Fitting a Minibinder to a Halobacterial Adenylate Kinase

A protein surface that mixes oily patches with charged side chains poses a chemical problem: a binder must shield the former from water without stranding the latter. Here that surface belonged to adenylate kinase from Halobacteria, and the binder was a helical protein of 65 residues. All structures and binding effects described here came from computation rather than measurement.

Target sequence: MAVTLVSGVTGVGLSSVCQAVRRGLGEEYKLINFGDVMLEQAATSGITTERKDLGELSQTQTRRLQRRAGEFVADEAQTADILLSTHLAVETSAGYIQGLPAEVLHDVSPTAFILVEADPETILERRRGSGRELREASERKVAFEQDLNRSAALQYARDQNAPVRFIENEGGIDEAAERMADTL

Starting binder sequence: SEVEERVEEEYKEFMELLKKVKNPDSKELFLETVQQIMKKSKGEEKKKAIRFILNVLKFYLILNR

A model of the two together, with the target as the first chain:
Amino acid sequence: MAVTLVSGVTGVGLSSVCQAVRRGLGEEYKLINFGDVMLEQAATSGITTERKDLGELSQTQTRRLQRRAGEFVADEAQTADILLSTHLAVETSAGYIQGLPAEVLHDVSPTAFILVEADPETILERRRGSGRELREASERKVAFEQDLNRSAALQYARDQNAPVRFIENEGGIDEAAERMADTL
Amino acid sequence: SEVEERVEEEYKEFMELLKKVKNPDSKELFLETVQQIMKKSKGEEKKKAIRFILNVLKFYLILNR
Repeated sequence: MAVTLVSGVTGVGLSSVCQAVRRGLGEEYKLINFGDVMLEQAATSGITTERKDLGELSQTQTRRLQRRAGEFVADEAQTADILLSTHLAVETSAGYIQGLPAEVLHDVSPTAFILVEADPETILERRRGSGRELREASERKVAFEQDLNRSAALQYARDQNAPVRFIENEGGIDEAAERMADTL
Repeated sequence: SEVEERVEEEYKEFMELLKKVKNPDSKELFLETVQQIMKKSKGEEKKKAIRFILNVLKFYLILNR
């Protein structure tokens, strides 16, 4: 069974697009959020139950959770087609690190990558409208985050010899979902 | 050590490539990122993080030539 990796920075609408895509997929497809699996592993290990705390973990703790989450995805992919949503570059207390380390990427073995993007201004509006706490509220930072995500995706796709597709989500969730579904 | 030598080599390469970044905001953010890695990471994790951000910068430069 195949794993398609989908990614986008916080506020791009990735979850909404993926949910809309999932409504049209058969029972053999599963939508898995990599961060949700990591959080479940963190809770089970007594580390945290709060998603916001994941960014404050040590690099060693983060790596362990990523490995366990990757094992989970690989197991699920034996019997289902997976739409895997994740961040490809993750901000931690020690800076940006790979959201999917090389060893985890090889275990998960994605056959395609899809990036959902939007103008930084649109993303900032969505972050504010969602009631999120603003740590960094600049178009420059959002643009940089998208550049990191794009560059990481191209690096991973080259390593996996897999295609990368880009989808804009400027306001039409159904339109973005149709474009994503067409690539599956 | 061997790990420290590799980190120093890749840090130097990063700083040379950073000179090619034309957008001053991007240059500043890349610099801040690598400096945080050098300051707050240790050992093998520092090596991995430097390698990651170096490769990201290389792809950034290709995309923004």

The starting design, which met the target through its second and third helices, served as the first lead. Each candidate was made from the current lead and compared with it.

The first candidate changed phenylalanine 52 to methionine and leucine 63 to phenylalanine, both in the third helix. Phe52 had packed against the target's Ala89, Ile97, Gln98 and Ala152, and Leu63 against its Arg150 and Leu154. With these mutations, affinity was predicted to decrease. No reliable bound structure emerged. Losing a flat ring or crowding the helix end could each have been responsible.

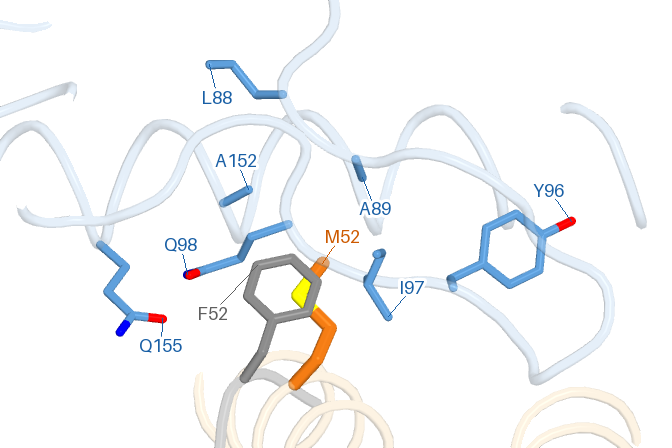
Phenylalanine 52 to methionine near the target's Ala89, Ile97, Gln98 and Ala152, with the old side chain gray, the new one orange and target residues blue. The close-ups each come from a single predicted structure, whose polar contacts are dashed; the text goes by what most predictions agree on, which may be fewer bonds.

Another candidate combined isoleucine 37 to valine with phenylalanine 52 to leucine. Ile37, in the second helix, had only grazed the target's Ala94 and Tyr96, while Phe52 lay against Ile97 and its neighbors. The model suggested that this binder might well bind less avidly. Again its placement was uncertain. Both failures involved removing Phe52, which hinted that the ring mattered, though neither isolated it.

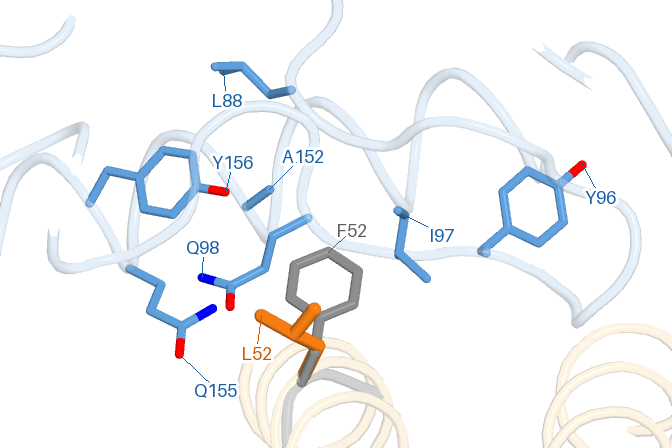
Phenylalanine 52 to leucine, overlaid on the earlier design's pose, near the target's Tyr96, Ile97, Gln98 and Ala152.

Next came phenylalanine 59 to isoleucine, where the third helix had rested a ring on the target's Ser151, Leu154, Gln155 and Arg158. This variant was expected to keep the affinity of the current lead, which stayed in place. Ile59 no longer reached Arg158 but touched the others, so that outer contact probably contributed little.

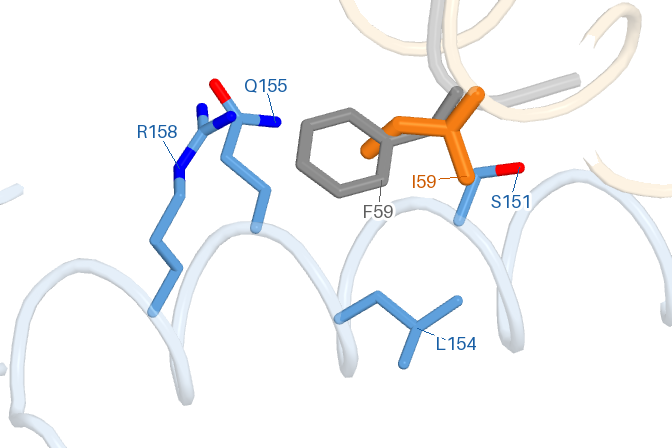
Phenylalanine 59 to isoleucine beside the target's Ser151, Leu154, Gln155 and Arg158.

Glutamate 45 to lysine was then paired with alanine 49 to leucine, both early in the third helix. Glu45 had packed on the target's Gln59 and formed a salt bridge with its Arg63; Ala49 had no lasting contact. With this pair, predicted binding weakened, and the complex could not be modelled with confidence. Lysine would plausibly repel Arg63, although the bulkier leucine might also have interfered.

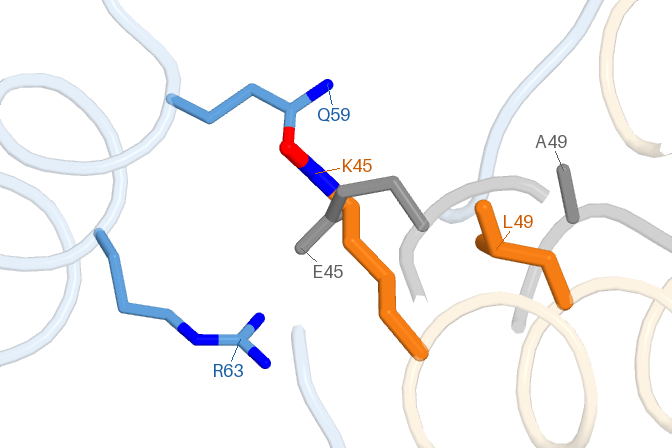
Glutamate 45 to lysine and alanine 49 to leucine, with the target's Gln59 and Arg63.

Isoleucine 53 to valine shortened a third-helix residue that had merely brushed the target's Leu148. Computed binding by this variant trailed that of the current lead, and no dependable arrangement was found. So faint a contact did not explain the loss; perhaps Ile53 supported the binder's own helix packing.

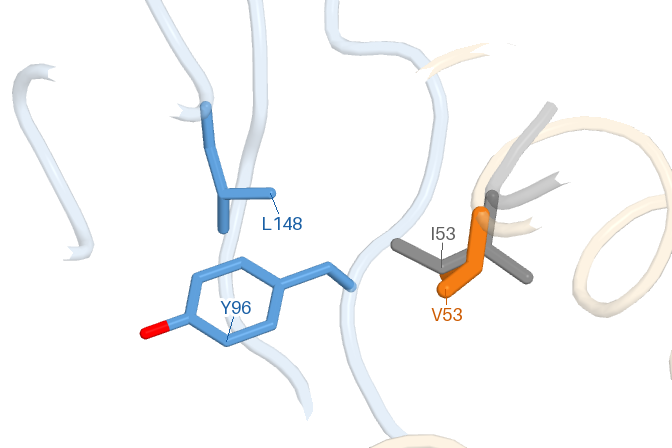
Isoleucine 53 to valine near the target's Tyr96 and Leu148.

Tyrosine 60 to phenylalanine removed the hydroxyl from a third-helix ring lying against the target's Asp147. The model said this left the interface intact, and the lead was unchanged. Phe60 still packed on Asp147, suggesting that the hydroxyl was dispensable.

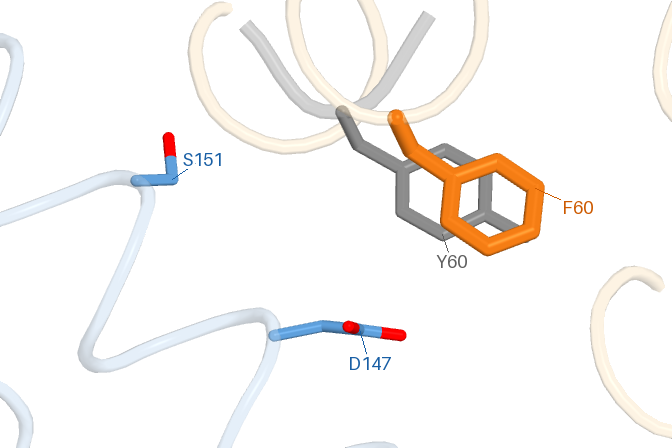
Tyrosine 60 to phenylalanine beside the target's Asp147 and Ser151.

Phenylalanine 59 to serine put a small polar group where the ring had spanned the target's Ser151, Leu154, Gln155 and Arg158. In this event, affinity was predicted to stay put, and the mutation was not kept. Ser59 touched only Ser151, and the binder's Lys48 no longer sat near the like-charged target Arg63. That relief might have offset some lost packing, but with isoleucine also tolerated, the simpler inference was that position 59 carried little load.

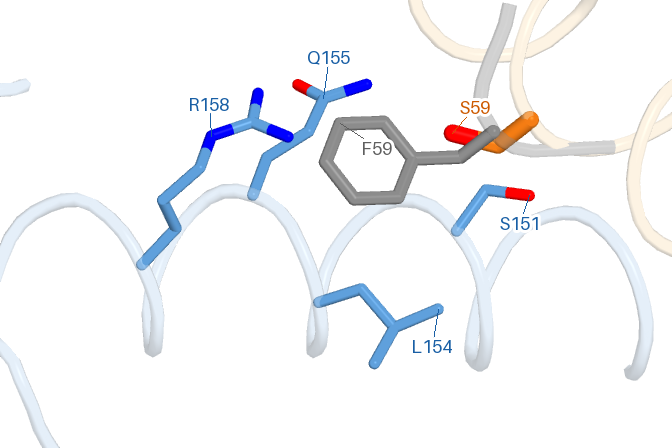
Phenylalanine 59 to serine with the target's Ser151, Leu154, Gln155 and Arg158.

The following candidate joined glutamine 36 to lysine with glutamate 45 to aspartate. Gln36, in the second helix, had scarcely reached the target's Ala94, while Glu45 met its Gln59 and Arg63. By the prediction, this binder might well bind more avidly, and it became the current lead. Lys36 packed on the target's loop at Ala94 and Gly95, and Asp45 preserved both the Gln59 contact and the salt bridge. Lysine's long hydrocarbon stem may have covered the loop better, or the shorter acid may have held Arg63 more firmly; the credit could not be divided.

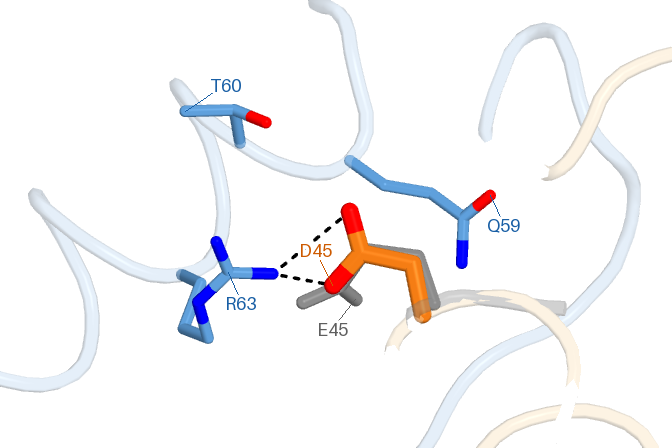
Glutamate 45 to aspartate facing the target's Gln59, Thr60 and Arg63.

Valine 56 to leucine enlarged a residue in the middle of the third helix that had packed on the target's Leu148 and Ser151. This variant was predicted to gain a great deal of affinity, and it took over as the current lead. Leu56 kept those contacts, reached Ala152, and hydrogen-bonded through its backbone to Ser151. Elsewhere, the binder's Phe52 left Ala152, Lys36 left Gly95, and Ser41 lost a hydrogen bond to the target's Gln59. Leucine probably filled a nonpolar hollow that valine had left partly empty, and it also suits a helix better.

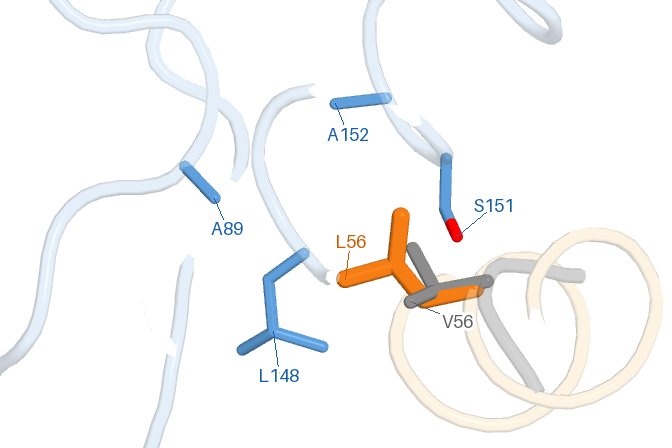
Valine 56 to leucine among the target's Ala89, Leu148, Ser151 and Ala152.

Glutamate 28 to tyrosine was then tried with leucine 56 to glutamine. Glu28, in the second helix, had formed a salt bridge with the target's Arg140, and Leu56 had lain against its Leu148, Ser151 and Ala152. With these mutations, modelled binding weakened sharply. Tyr28 found no steady partner. Gln56 still touched Leu148 and hydrogen-bonded to Ser151, Gln155 and the Ala152 backbone, but the binder's Leu29 lost Lys141, and Tyr60 lost Asp147 and Ser151. The new hydrogen bonds probably could not repay the cost of burying an amide and breaking a salt bridge, though the two effects were not separated.

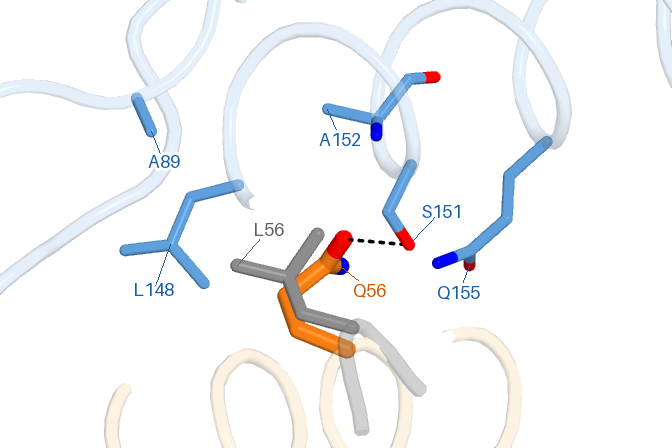
Leucine 56 to glutamine among the target's Leu148, Ser151, Ala152 and Gln155.

Serine 26 to arginine lengthened a residue near the start of the second helix that had only skimmed the target's Phe144 and Asp147. Predicted binding by this variant surpassed that of the current lead, which it replaced. Arg26 packed on Ala143, Phe144 and Asp147 and formed a salt bridge with Asp147. Arginine seemed to suit this mixed patch, laying its stem over the nonpolar part and its charge beside the acid.

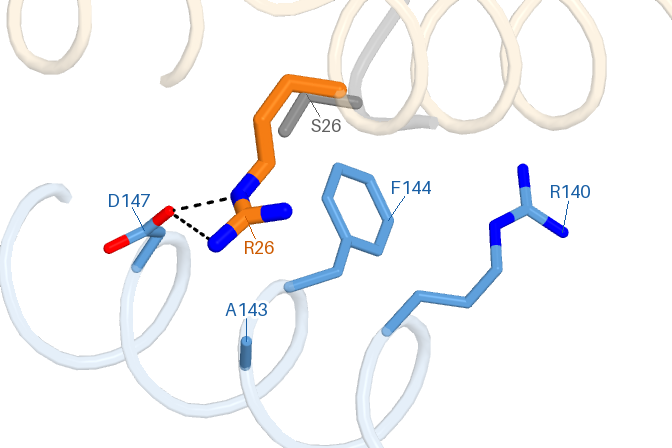
Serine 26 to arginine beside the target's Ala143, Phe144 and Asp147.

A further candidate carried glutamate 4 to aspartate and serine 41 to methionine. Glu4, in the first helix, had no stable target contact, and Ser41, in the loop between the second and third helices, lightly touched the target's Ala94. The model said this pair weakened the interface. Yet Met41 packed on Ala94, and the binder's Lys40 gained a hydrogen bond to the backbone of the target's Ser93. These contacts did not account for the loss, which may have arisen within the binder.

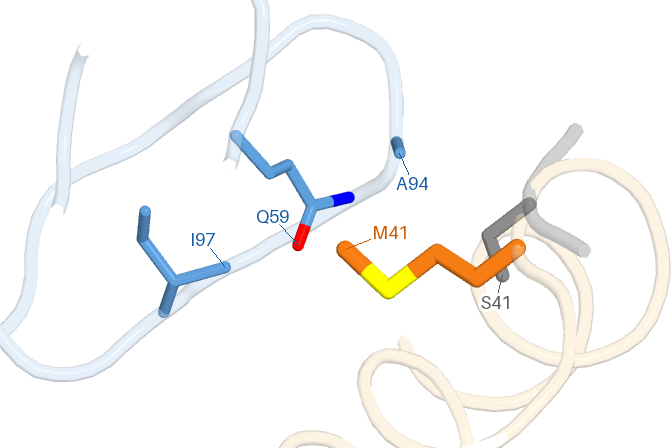
Serine 41 to methionine near the target's Gln59, Ala94 and Ile97.

Serine 41 to methionine, at that same spot by Ala94, was also combined with lysine 47 to leucine, a third-helix position with no steady target partner. In this case, affinity was predicted to fall steeply. Met41 packed on the target's Gln59 and Ala94, and Lys40 again bonded to Ser93, but Phe52 lost the target's Tyr96. Leu47 made no lasting contact. Methionine was the common suspect in both candidates, perhaps disturbing a turn that suited serine, but it was never tested alone.

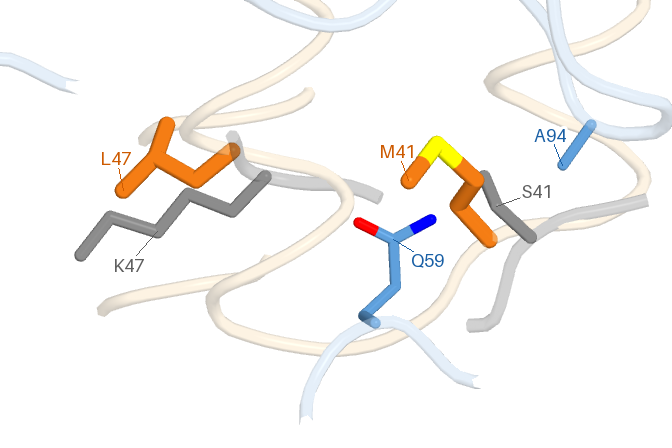
Serine 41 to methionine and lysine 47 to leucine, with the target's Gln59 and Ala94.

Arginine 26 to phenylalanine came together with phenylalanine 30 to valine, both in the second helix. Arg26 had covered the target's Ala143 and Phe144 and paired with its Asp147, while Phe30 had packed on Phe144 and Leu148. This binder, the model suggested, might well bind less avidly. Phe26 touched Phe144, Asp147 and Leu148 but could form no salt bridge, and Val30 reached only Phe144. The binder's Leu56 also lost Leu148, and Thr33 and Phe52 stopped packing on Tyr96. New hydrogen bonds to the target's backbone apparently did not compensate for the lost charge pair and thinner packing.

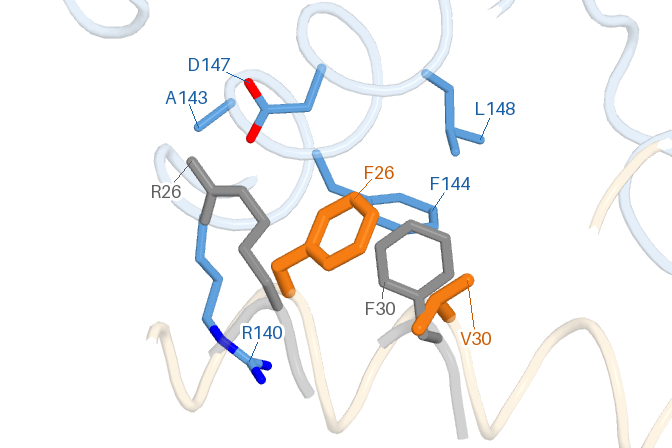
Arginine 26 to phenylalanine and phenylalanine 30 to valine near the target's Phe144, Asp147 and Leu148.

Lysine 12 to arginine accompanied a return of phenylalanine 59 to isoleucine. Lys12, in the first helix, had no persistent target contact, while Phe59 still stretched from the target's Ser151 to its Arg158. The variant was expected to retain the affinity of the current lead and was not adopted. Arg12 found no partner, Ile59 again missed Arg158, and the backbone hydrogen bonds from Leu56 and Tyr60 to Ser151 disappeared. This suggested that Leu56 had helped chiefly by means other than its hydrogen bond.

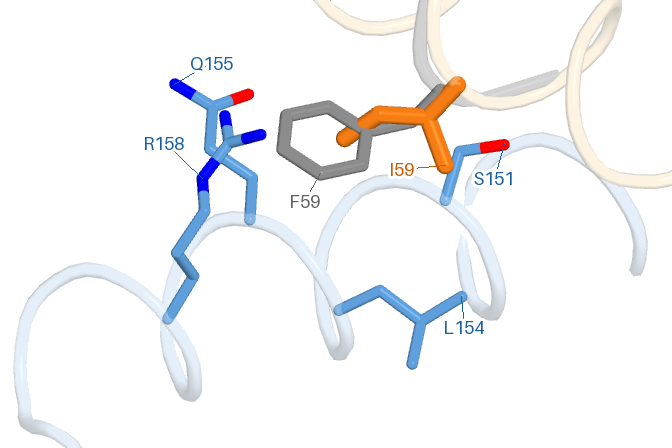
Phenylalanine 59 to isoleucine alongside the target's Ser151, Leu154, Gln155 and Arg158.

The best design overall therefore carried serine 26 to arginine, glutamine 36 to lysine, glutamate 45 to aspartate and valine 56 to leucine. Its interface was modelled with confidence, and its predicted binding was far better than that of the starting design.

Final binder sequence: SEVEERVEEEYKEFMELLKKVKNPDRKELFLETVQKIMKKSKGEDKKKAIRFILNLLKFYLILNR

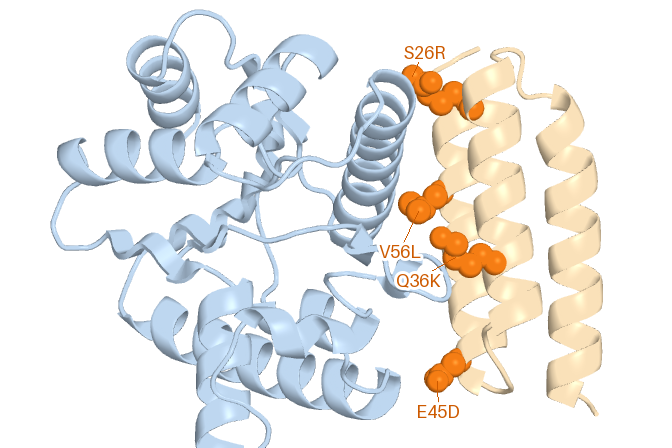
The final complex, with the target pale blue, the binder pale orange and the side chains that differ from the start as orange spheres.

The predictions favored a nonpolar center bordered by matched charges. The clearest gains came from leucine at binder position 56, against the target's Leu148, Ser151 and Ala152, and arginine at 26, across its Phe144 and Asp147. They also favored keeping isoleucine at 53. Paired mutations gave less certain support to aromatic rings at 30 and 52, acids at 28 and 45 facing the target's Arg140 and Arg63, and lysine at 36 over its Ala94 loop. Position 59 tolerated smaller side chains, and position 60 did without its hydroxyl. The predictions argued against shrinking the central side chains, burying a polar group at 56, presenting a positive charge at 45 or putting methionine at 41, and added contacts alone did not reliably improve modelled binding.